Engineer: An aspartate in a target loop stands out at this site, met by a lysine and a tyrosine from the binder. The target is a DUF4178 domain-containing protein from unclassified Pseudofrankia, possibly just one domain of it, and the binder is a nanobody.

The target sequence is: MVRLMGMSGLFGWFRRRRERGDAAAAAHLYFVRGRVAATPGAALVHVLQVYQYAARGTKAIVRDDASGYAFDAWFWWARVGPGQAVAVHAGAGWGPHTQRDNVLYVGQENGASGVLEILPAGIVARAARHAGRHL

The starting nanobody is: QVQLVESGGGLVQAGGSLRLSCGASGTISNINYMGWYRQASGKQRELVASIMVFGIIKYADSVKGRFTISRDNAKNTVYLQMNSLKPEDTAVYYCKASRVEDYTTIDYWGQGTQVTVSS

Structure prediction before any mutation:
């Protein structure tokens, strides 16, 4: 397809490919937001900082996508990283050593991790670029 | 400086009802947790009910079915509807709110409101 294109045509092809990728990211994010909103106990969170990777889980600061509120969070049996958007099931749960009343507990010690999906890297930025092109 | 202000306490007969309210003064935003705690004379403060965003609600076993916590996120106000009150519910009730700022959890406490349930 691209092997006979000139430089200006090749730049146009790469630009259009990036634009389709941005649109796909926006569609994916929209779909996940819809499924999360329709699922009791589910949320989409953005990992802002990880302050401990432990053997049985991860301590992080996350931001809830829907409300914009930040939370201290414990993730059972999962590694999440800064910049990731993660669909989670948040329910009743406990930490490995203590329960704090103002911490979001994702998953359970003797159950599933509570991580439903880790979205592709950069999805928020790509979706934002797509939205900006639709002024 | 943020202060939480409780209201709605008072004296009530056993079997009666009270509704507590707690609001934040000032321009604080992003309160992710609000809760009610109580302290009876000579006892340690205990959690009564709490609410986080996502609708995560907890109750102490002693109040389940009788108390209902709710929150108005727009006003950063939390309510505790207390029905079927018993003398054992007599205590000072404190409001707590939490938020995360600069990757640190910050807690705020109210000054407390007295609830007295007579026989």
């Amino acid at each position: 397809m691209v092997r006979l294109m000139g430089m200006s045509g090749l730049f146009g092809w790469f630009r259009r490919r990036r634009e389709r990728g941005d649109a796909a990211a926006a569609a994916h994010l929209y779909f996940v937001r819809g499924r999360v909103a329709a699922t009791p106990g589910a949320a989409l969170v953005h990992v802002l900082q990880v302050y401990q990777y432990a053997a049985r889980g991860t301590k992080a600061i996350v931001r809830d996508d829907a409300s914009g509120y930040a939370f201290d969070a414990w993730f059972w049996w999962a590694r999440v990283g800064p910049g990731q958007a993660v669909a989670v099931h948040a329910g009743a749960g406990w930490g490995p050593h203590t329960q704090r009343d103002n911490v979001l507990y994702v998953g359970q010690e003797n159950g599933a991790s509570g991580v439903l999906e880790i979205l592709p890297a950069g999805i928020v930025a790509r979706a934002a670029r797509h939205a900006g092109r639709h002024l | 400086q943020v202060q939480l202000v409780e209201s709605g306490g008072g004296l009530v007969q056993a079997g009666g009802s009270l509704r507590l309210s707690c609001g934040a003064s000032g321009t604080i935003s992003n309160i992710n947790y609000m809760g009610w705690y109580r302290q009876a004379s000579g006892k340690q403060r205990e959690l009564v009910a709490s609410i986080m965003v996502f609708g995560i609600i907890k109750y102490a076993d002693s109040v389940k079915g009788r108390f209902t916590i709710s929150r108005d996120n727009a006003k950063n106000t939390v309510y505790l509807q207390m029905n079927s009150l018993k003398p054992e519910d007599t205590a000072v009730y404190y409001c707590k709110a939490s938020r995360v700022e600069d990757y640190t959890t910050i807690d705020y406490w109210g000054q407390g409101t007295q609830v007295t349930v007579s026989s």

Analyst: Every structure and binding effect here is a computed prediction, not an experimental finding. Numbering runs sequentially along each chain, without an antibody scheme. That aspartate is target D101, which forms a salt bridge with binder K96 and a hydrogen bond with binder Y37. The nanobody's CDR loops also cover strand residues of the target, including I61, Y69, F71 and L104.

Engineer: Take the start as our baseline. Suppose F54->Y and V100->R were present in the nanobody. Would it be a poorer binder?

Analyst: Yes, a far poorer one in the predictions. Binder F54 in CDR2 lies against target A43, D64, F71 and L104, and V100 in CDR3 against target I61, A70 and F71. The edited design has no reliable placement. A hydroxyl or a charge may be costly to bury on these mostly nonpolar surfaces.

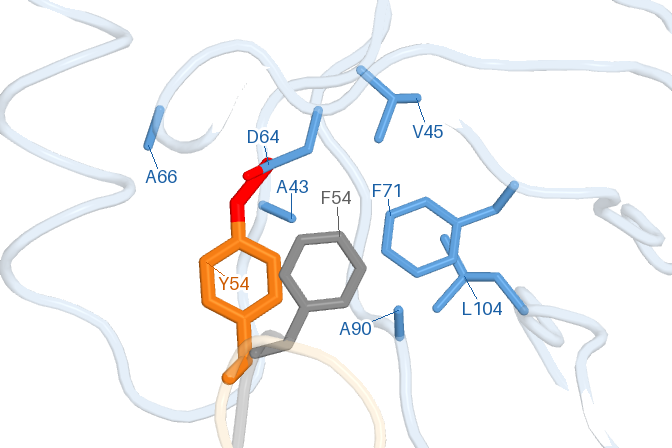
F54->Y near target D64, F71 and L104, with the old side chain gray, the new one orange and target residues blue. Throughout, dashed lines are the polar contacts of just the one model drawn; only those that persist from model to model count as bonds in the text.

Engineer: So if I introduce V100->Y and D107->G, does binding go down?

Analyst: Yes, predicted binding drops steeply, and the new contacts are uncertain. Tyrosine may be too large for valine's place by target F71, while glycine cannot make the side-chain hydrogen bond from CDR3's D107 to target N102. Either could be responsible.

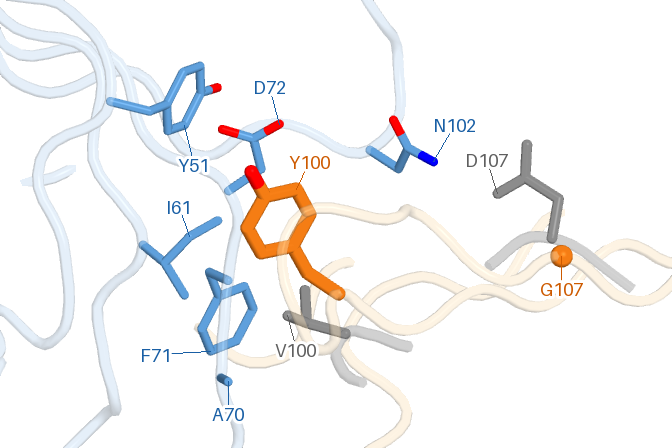
V100->Y and D107->G, overlaid on the earlier pose, with target I61, F71 and N102.

Engineer: Is the effect of F54->K and S98->D on affinity positive, negative, or null?

Analyst: Strongly negative, as modelled, with no dependable binding geometry. Lysine replaces a ring beside target F71 and L104. Binder S98 in CDR3 hydrogen-bonds to target N102, and an aspartate there might be repelled by target D101.

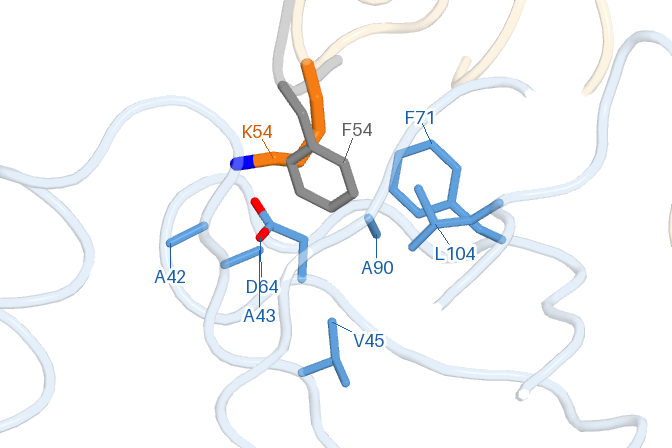
F54->K with target D64, F71 and L104.

Engineer: How is the thermodynamic favourability of binding affected by Y33->N and D107->I?

Analyst: It is predicted to be about the same, so the baseline stays. Binder Y33 in CDR1 rests against target D101 and N102; asparagine keeps the N102 contact and hydrogen-bonds to D101. Binder I107 gives up aspartate's bond to N102 and finds no steady partner. Gains and losses may cancel.

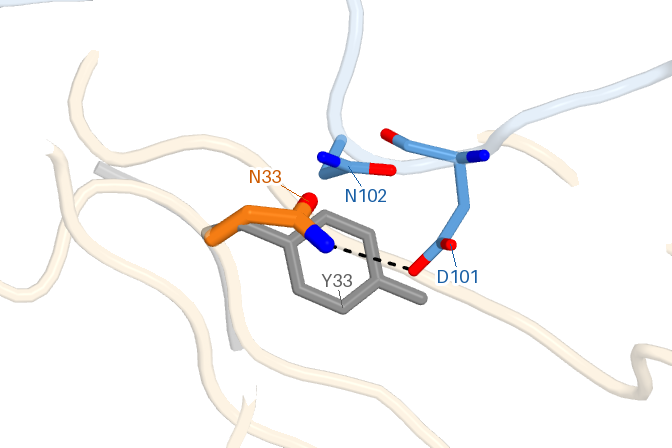
Y33->N with target D101 and N102.

Engineer: Do M52->Y and I56->Y make this a weaker binder?

Analyst: Yes, it is computed to be much weaker. In CDR2, M52 fits against target F71, V103 and L104. Tyrosine instead touches target N102 and bonds to the backbone of D101 and V103. Binder I56 only grazes the target, whereas Y56 meets target G91 and bonds to the A92 backbone. Binder F54 also shifts away from target A43 and D64. The new hydrogen bonds may not repay the lost nonpolar packing.

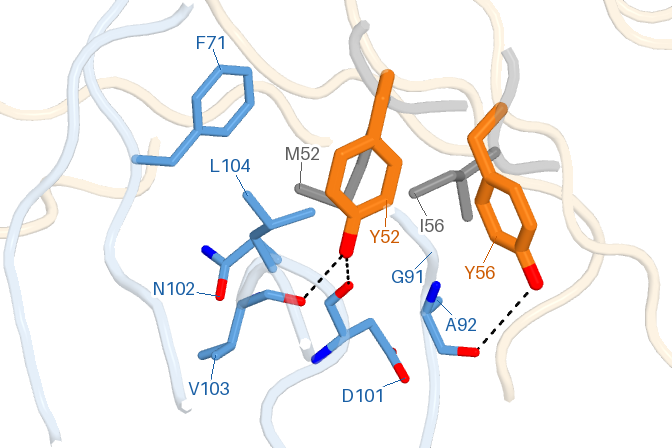
M52->Y and I56->Y with target F71, A92, D101, V103 and L104.

Engineer: Suppose K58->L and S98->H were present. Would binding be poorer?

Analyst: Yes, far poorer by prediction, with no trustworthy pose. Binder K58 in CDR2 has no steady contact to lose. Histidine might crowd target N102 where the small serine bonds to it, but the pair doesn't isolate that.

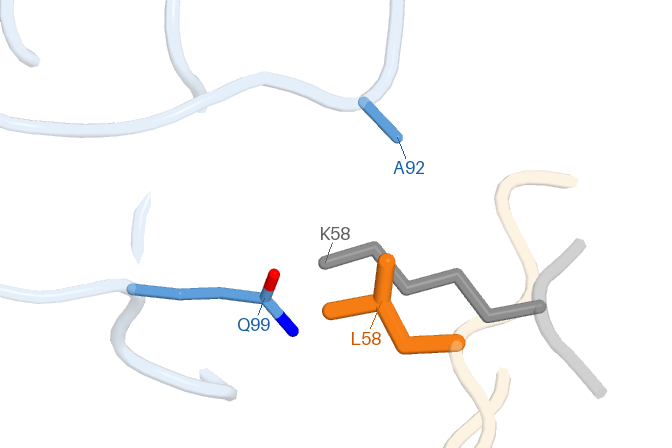
K58->L with target A92 and Q99.

Engineer: If I introduce Y33->T and Y103->L, does binding go down?

Analyst: No, predicted binding goes up, and both edits enter the baseline. Binder T33 keeps contact with target N102 but leaves D101. In CDR3, L103 covers target L48, Q49 and I61 just as tyrosine does, suggesting that a ring is unnecessary. Binder S50 now reaches target D101, and binder K58 bonds to the backbone of target R100. Smaller side chains may let that loop settle closer.

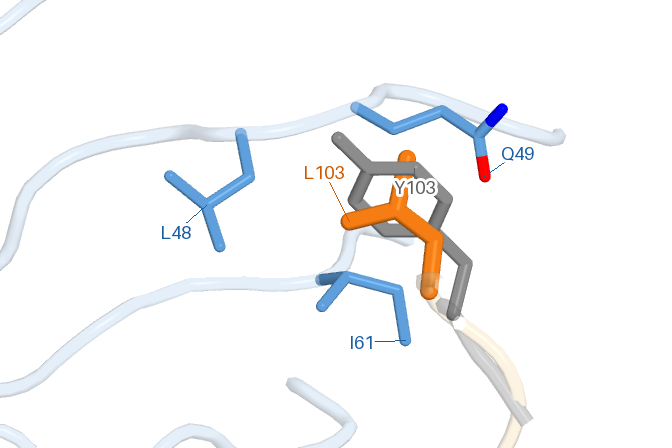
Y103->L with target L48, Q49 and I61.

Engineer: Is the effect of L103->Y and T105->F positive, negative, or null?

Analyst: Heavily negative for predicted affinity, and the pose is unresolved. Tyrosine returns in place of the leucine by target L48 and I61, and CDR3's T105 loses the hydroxyl suited to its hydrogen bond with target D72. The start docks with Y103, so I suspect the bulky phenylalanine contributes.

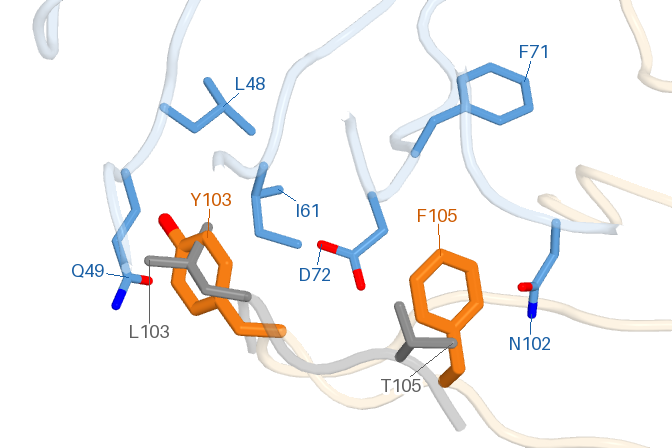
L103->Y and T105->F with target L48, I61 and D72.

Engineer: How do F54->N and K58->D affect the favourability of binding?

Analyst: It goes up in the predictions, and this design becomes the baseline. Binder N54 only brushes target D64, F71 and L104, which phenylalanine covers. Binder K58 contacts target Q99, R100 and D101; D58 instead hydrogen-bonds to Q99 and touches target A92. An acid may suit the neighbourhood of target R100, but neither edit can take sole credit, and the reduced packing at 54 doesn't explain a gain.

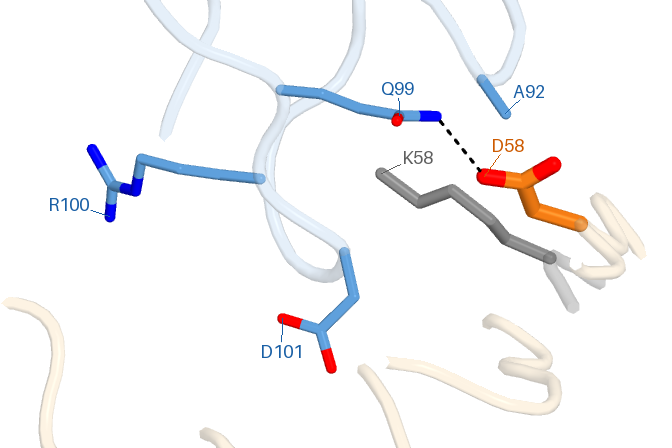
K58->D with target A92, Q99, R100 and D101.

Engineer: Do S50->T and D58->Y make it a weaker binder?

Analyst: Yes, much weaker as modelled, without a settled placement. Binder S50 in CDR2 sits against target D101, where an extra methyl may not fit. Tyrosine also removes the carboxylate that bonds to target Q99.

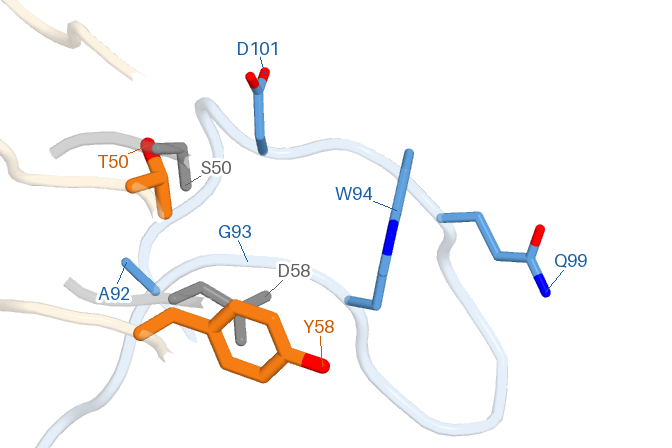
D58->Y and S50->T with target A92, Q99 and D101.

Engineer: Suppose the baseline carried S98->P and D107->Y. Would it bind more poorly?

Analyst: Yes, it is expected to bind far more poorly. Both original residues hydrogen-bond to target N102, and their replacements can't be located reliably. Proline lacks serine's hydroxyl and could distort CDR3, while tyrosine adds considerable bulk.

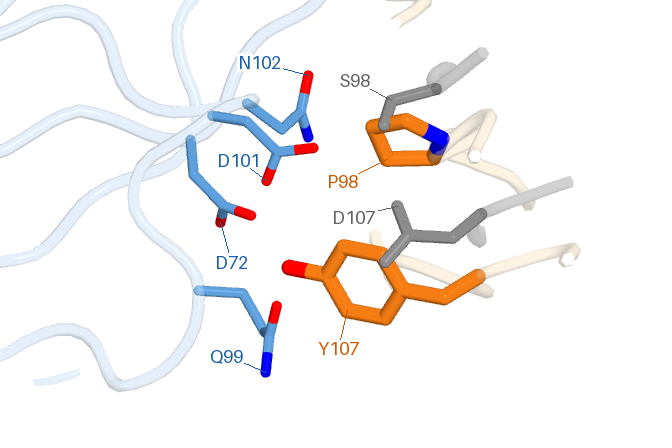
D107->Y and S98->P with target D101 and N102.

Engineer: So if I introduce S50->R and L103->E, does binding drop?

Analyst: Yes, predicted binding drops sharply, and no convincing complex emerges. Arginine could in principle pair with target D101, but may be too long for serine's space. Glutamate puts a charge where leucine meets the target's nonpolar L48 and I61.

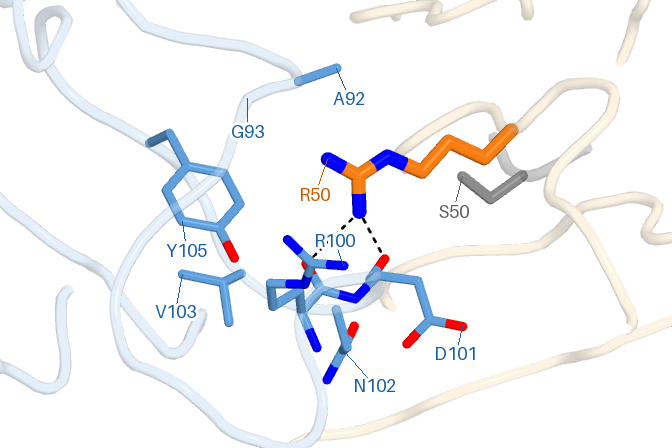
S50->R with target R100, D101 and N102.

Engineer: Is the effect of M52->I and L103->F on affinity positive, negative, or null?

Analyst: Negative by a wide predicted margin. Binder M52 touches target F71, N102, V103 and L104, and binder L103 touches target L48, Q49 and I61. Both replacements stay hydrophobic, so branching or bulk may be the problem, though the new geometry is too uncertain to tell.

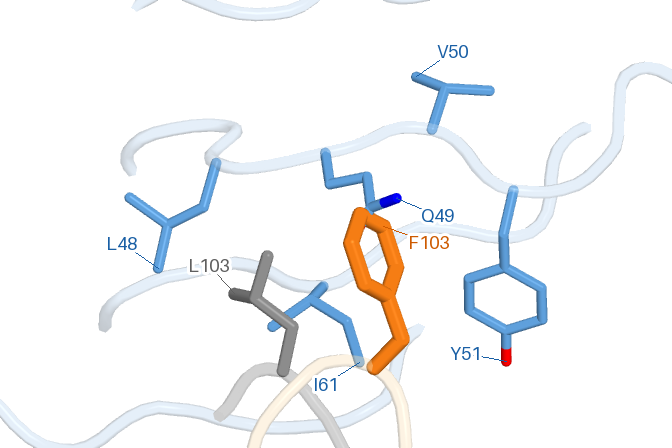
L103->F, overlaid on the earlier pose, with target L48, Q49 and I61.

Engineer: What happens to the favourability of binding with N30->Y and N32->V?

Analyst: It is computed to fall a long way, leaving no clear pose. Both CDR1 asparagines lie against target Y69, and N32 also meets target F71 and hydrogen-bonds to the A70 backbone. Valine's side chain cannot make that bond, which may help align the loop.

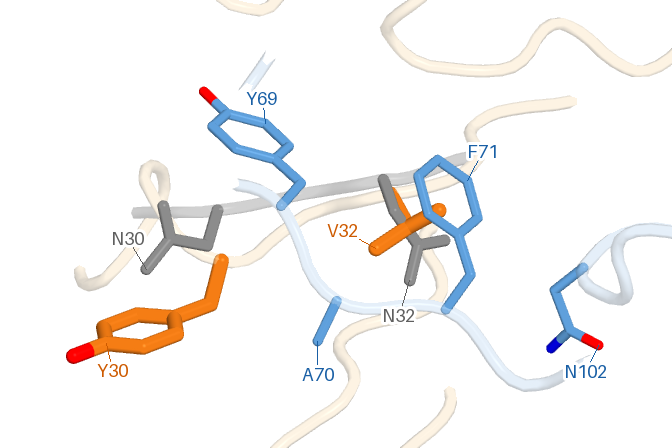
N32->V and N30->Y, overlaid on the earlier pose, with target Y69, A70 and F71.

Engineer: Do N30->I and T33->Y weaken the binder?

Analyst: Yes, greatly, by prediction, and the new contacts are unknown. Isoleucine replaces a polar neighbour of target Y69, and tyrosine restores bulk beside target N102. The start accommodates Y33, so the cause could be I30, or a tyrosine that no longer suits this baseline.

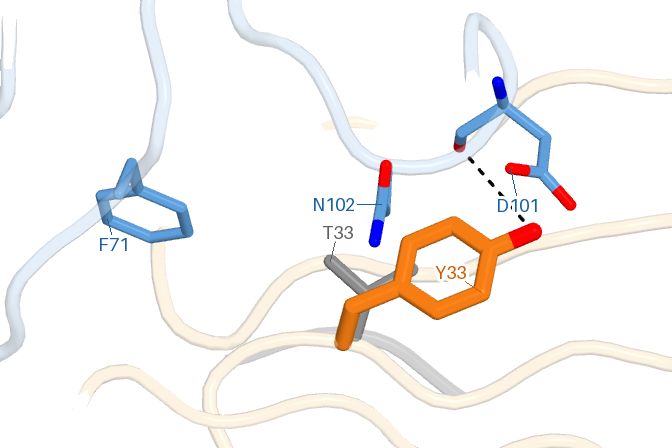
T33->Y with target F71, D101 and N102.

Engineer: Suppose S50->N and K96->Q were present. Would it be a poorer binder?

Analyst: Yes, a much poorer one as modelled. Where serine touches target D101, binder N50 bonds to its backbone. But Q96 in CDR3 loses lysine's salt bridge to D101 and only skims target N102. Binder D107 gains a salt bridge with target R100, apparently not enough. Leaving D101 without a countercharge is a plausible cost.

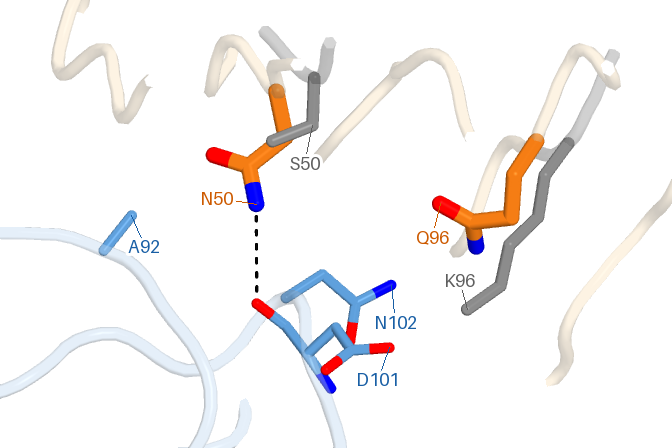
S50->N and K96->Q with target A92, D101 and N102.

Engineer: If I introduce N54->V and V100->L, does binding go down?

Analyst: Yes, predicted binding drops a great deal. Binder V54 meets target D64 and F71 more fully than asparagine, and L100 adds target I61 to valine's A70 and F71. Meanwhile binder L103 leaves target L48, and binder K96 loses packing against target D101. The extra bulk may displace neighbours, though the contacts don't clearly explain so large a loss.

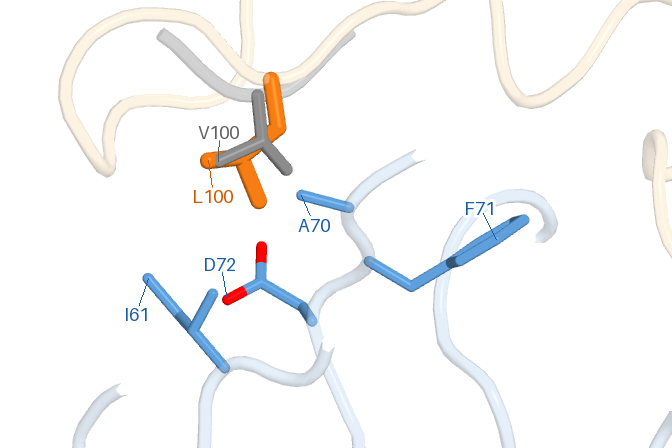
V100->L with target I61, A70 and F71.

Engineer: Is the effect of N32->L and T105->N positive, negative, or null?

Analyst: Strongly negative for computed affinity, with no credible placement. Binder T105 now only lightly touches target D72, R100 and N102. Leucine, like valine earlier, lacks the amide for bonding to the target's A70 backbone, which makes position 32 the likelier cause.

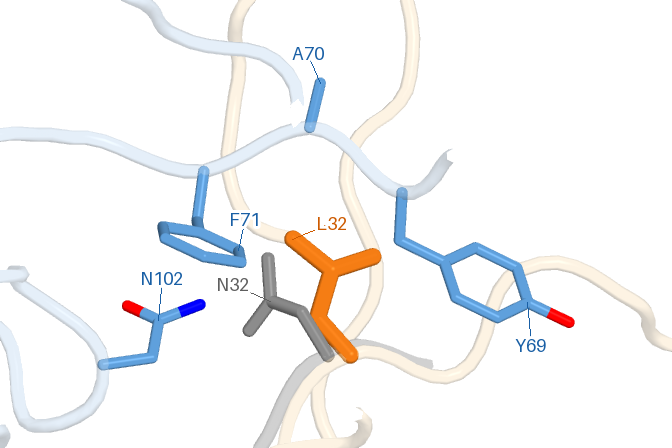
N32->L with target Y69, A70 and F71.

Engineer: Which design is best overall?

Analyst: The one carrying Y33->T, F54->N, K58->D and Y103->L. It is predicted to bind far better than the start, with a confidently modelled interface.

Its sequence is: QVQLVESGGGLVQAGGSLRLSCGASGTISNINTMGWYRQASGKQRELVASIMVNGIIDYADSVKGRFTISRDNAKNTVYLQMNSLKPEDTAVYYCKASRVEDLTTIDYWGQGTQVTVSS

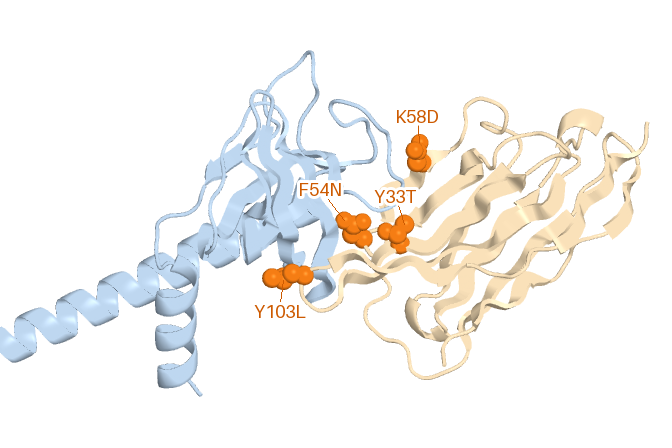
The final complex, with the target pale blue, the binder pale orange and side chains that differ from the start as orange spheres.

Engineer: What does this target want from a binder?

Analyst: The predictions favour polar partners for its loop. Target D101 takes a positive charge from binder K96 and a hydrogen bond from framework Y37, with binder L47 and the small S50 alongside. Target N102 bonds to binder S98 and D107 and touches the compact T33, although D107 is replaceable in one pairing. Target Q99 bonds to binder D58.

Across the target's strands, they favour modest hydrophobic side chains: binder M52, V53 and V100 around target F71, and binder L103 against target L48 and I61. Binder N32 supplies an amide for the target's A70 backbone, while binder position 54 needs no aromatic ring.

They disfavour designs that put charges on those nonpolar patches, enlarge binder positions 50, 98 or 100, or replace M52, N32 or K96. Because the edits come in pairs, each single-position preference is an inference. Overall, the predictions favour compact side chains that preserve this fit over bulkier ones that add contacts.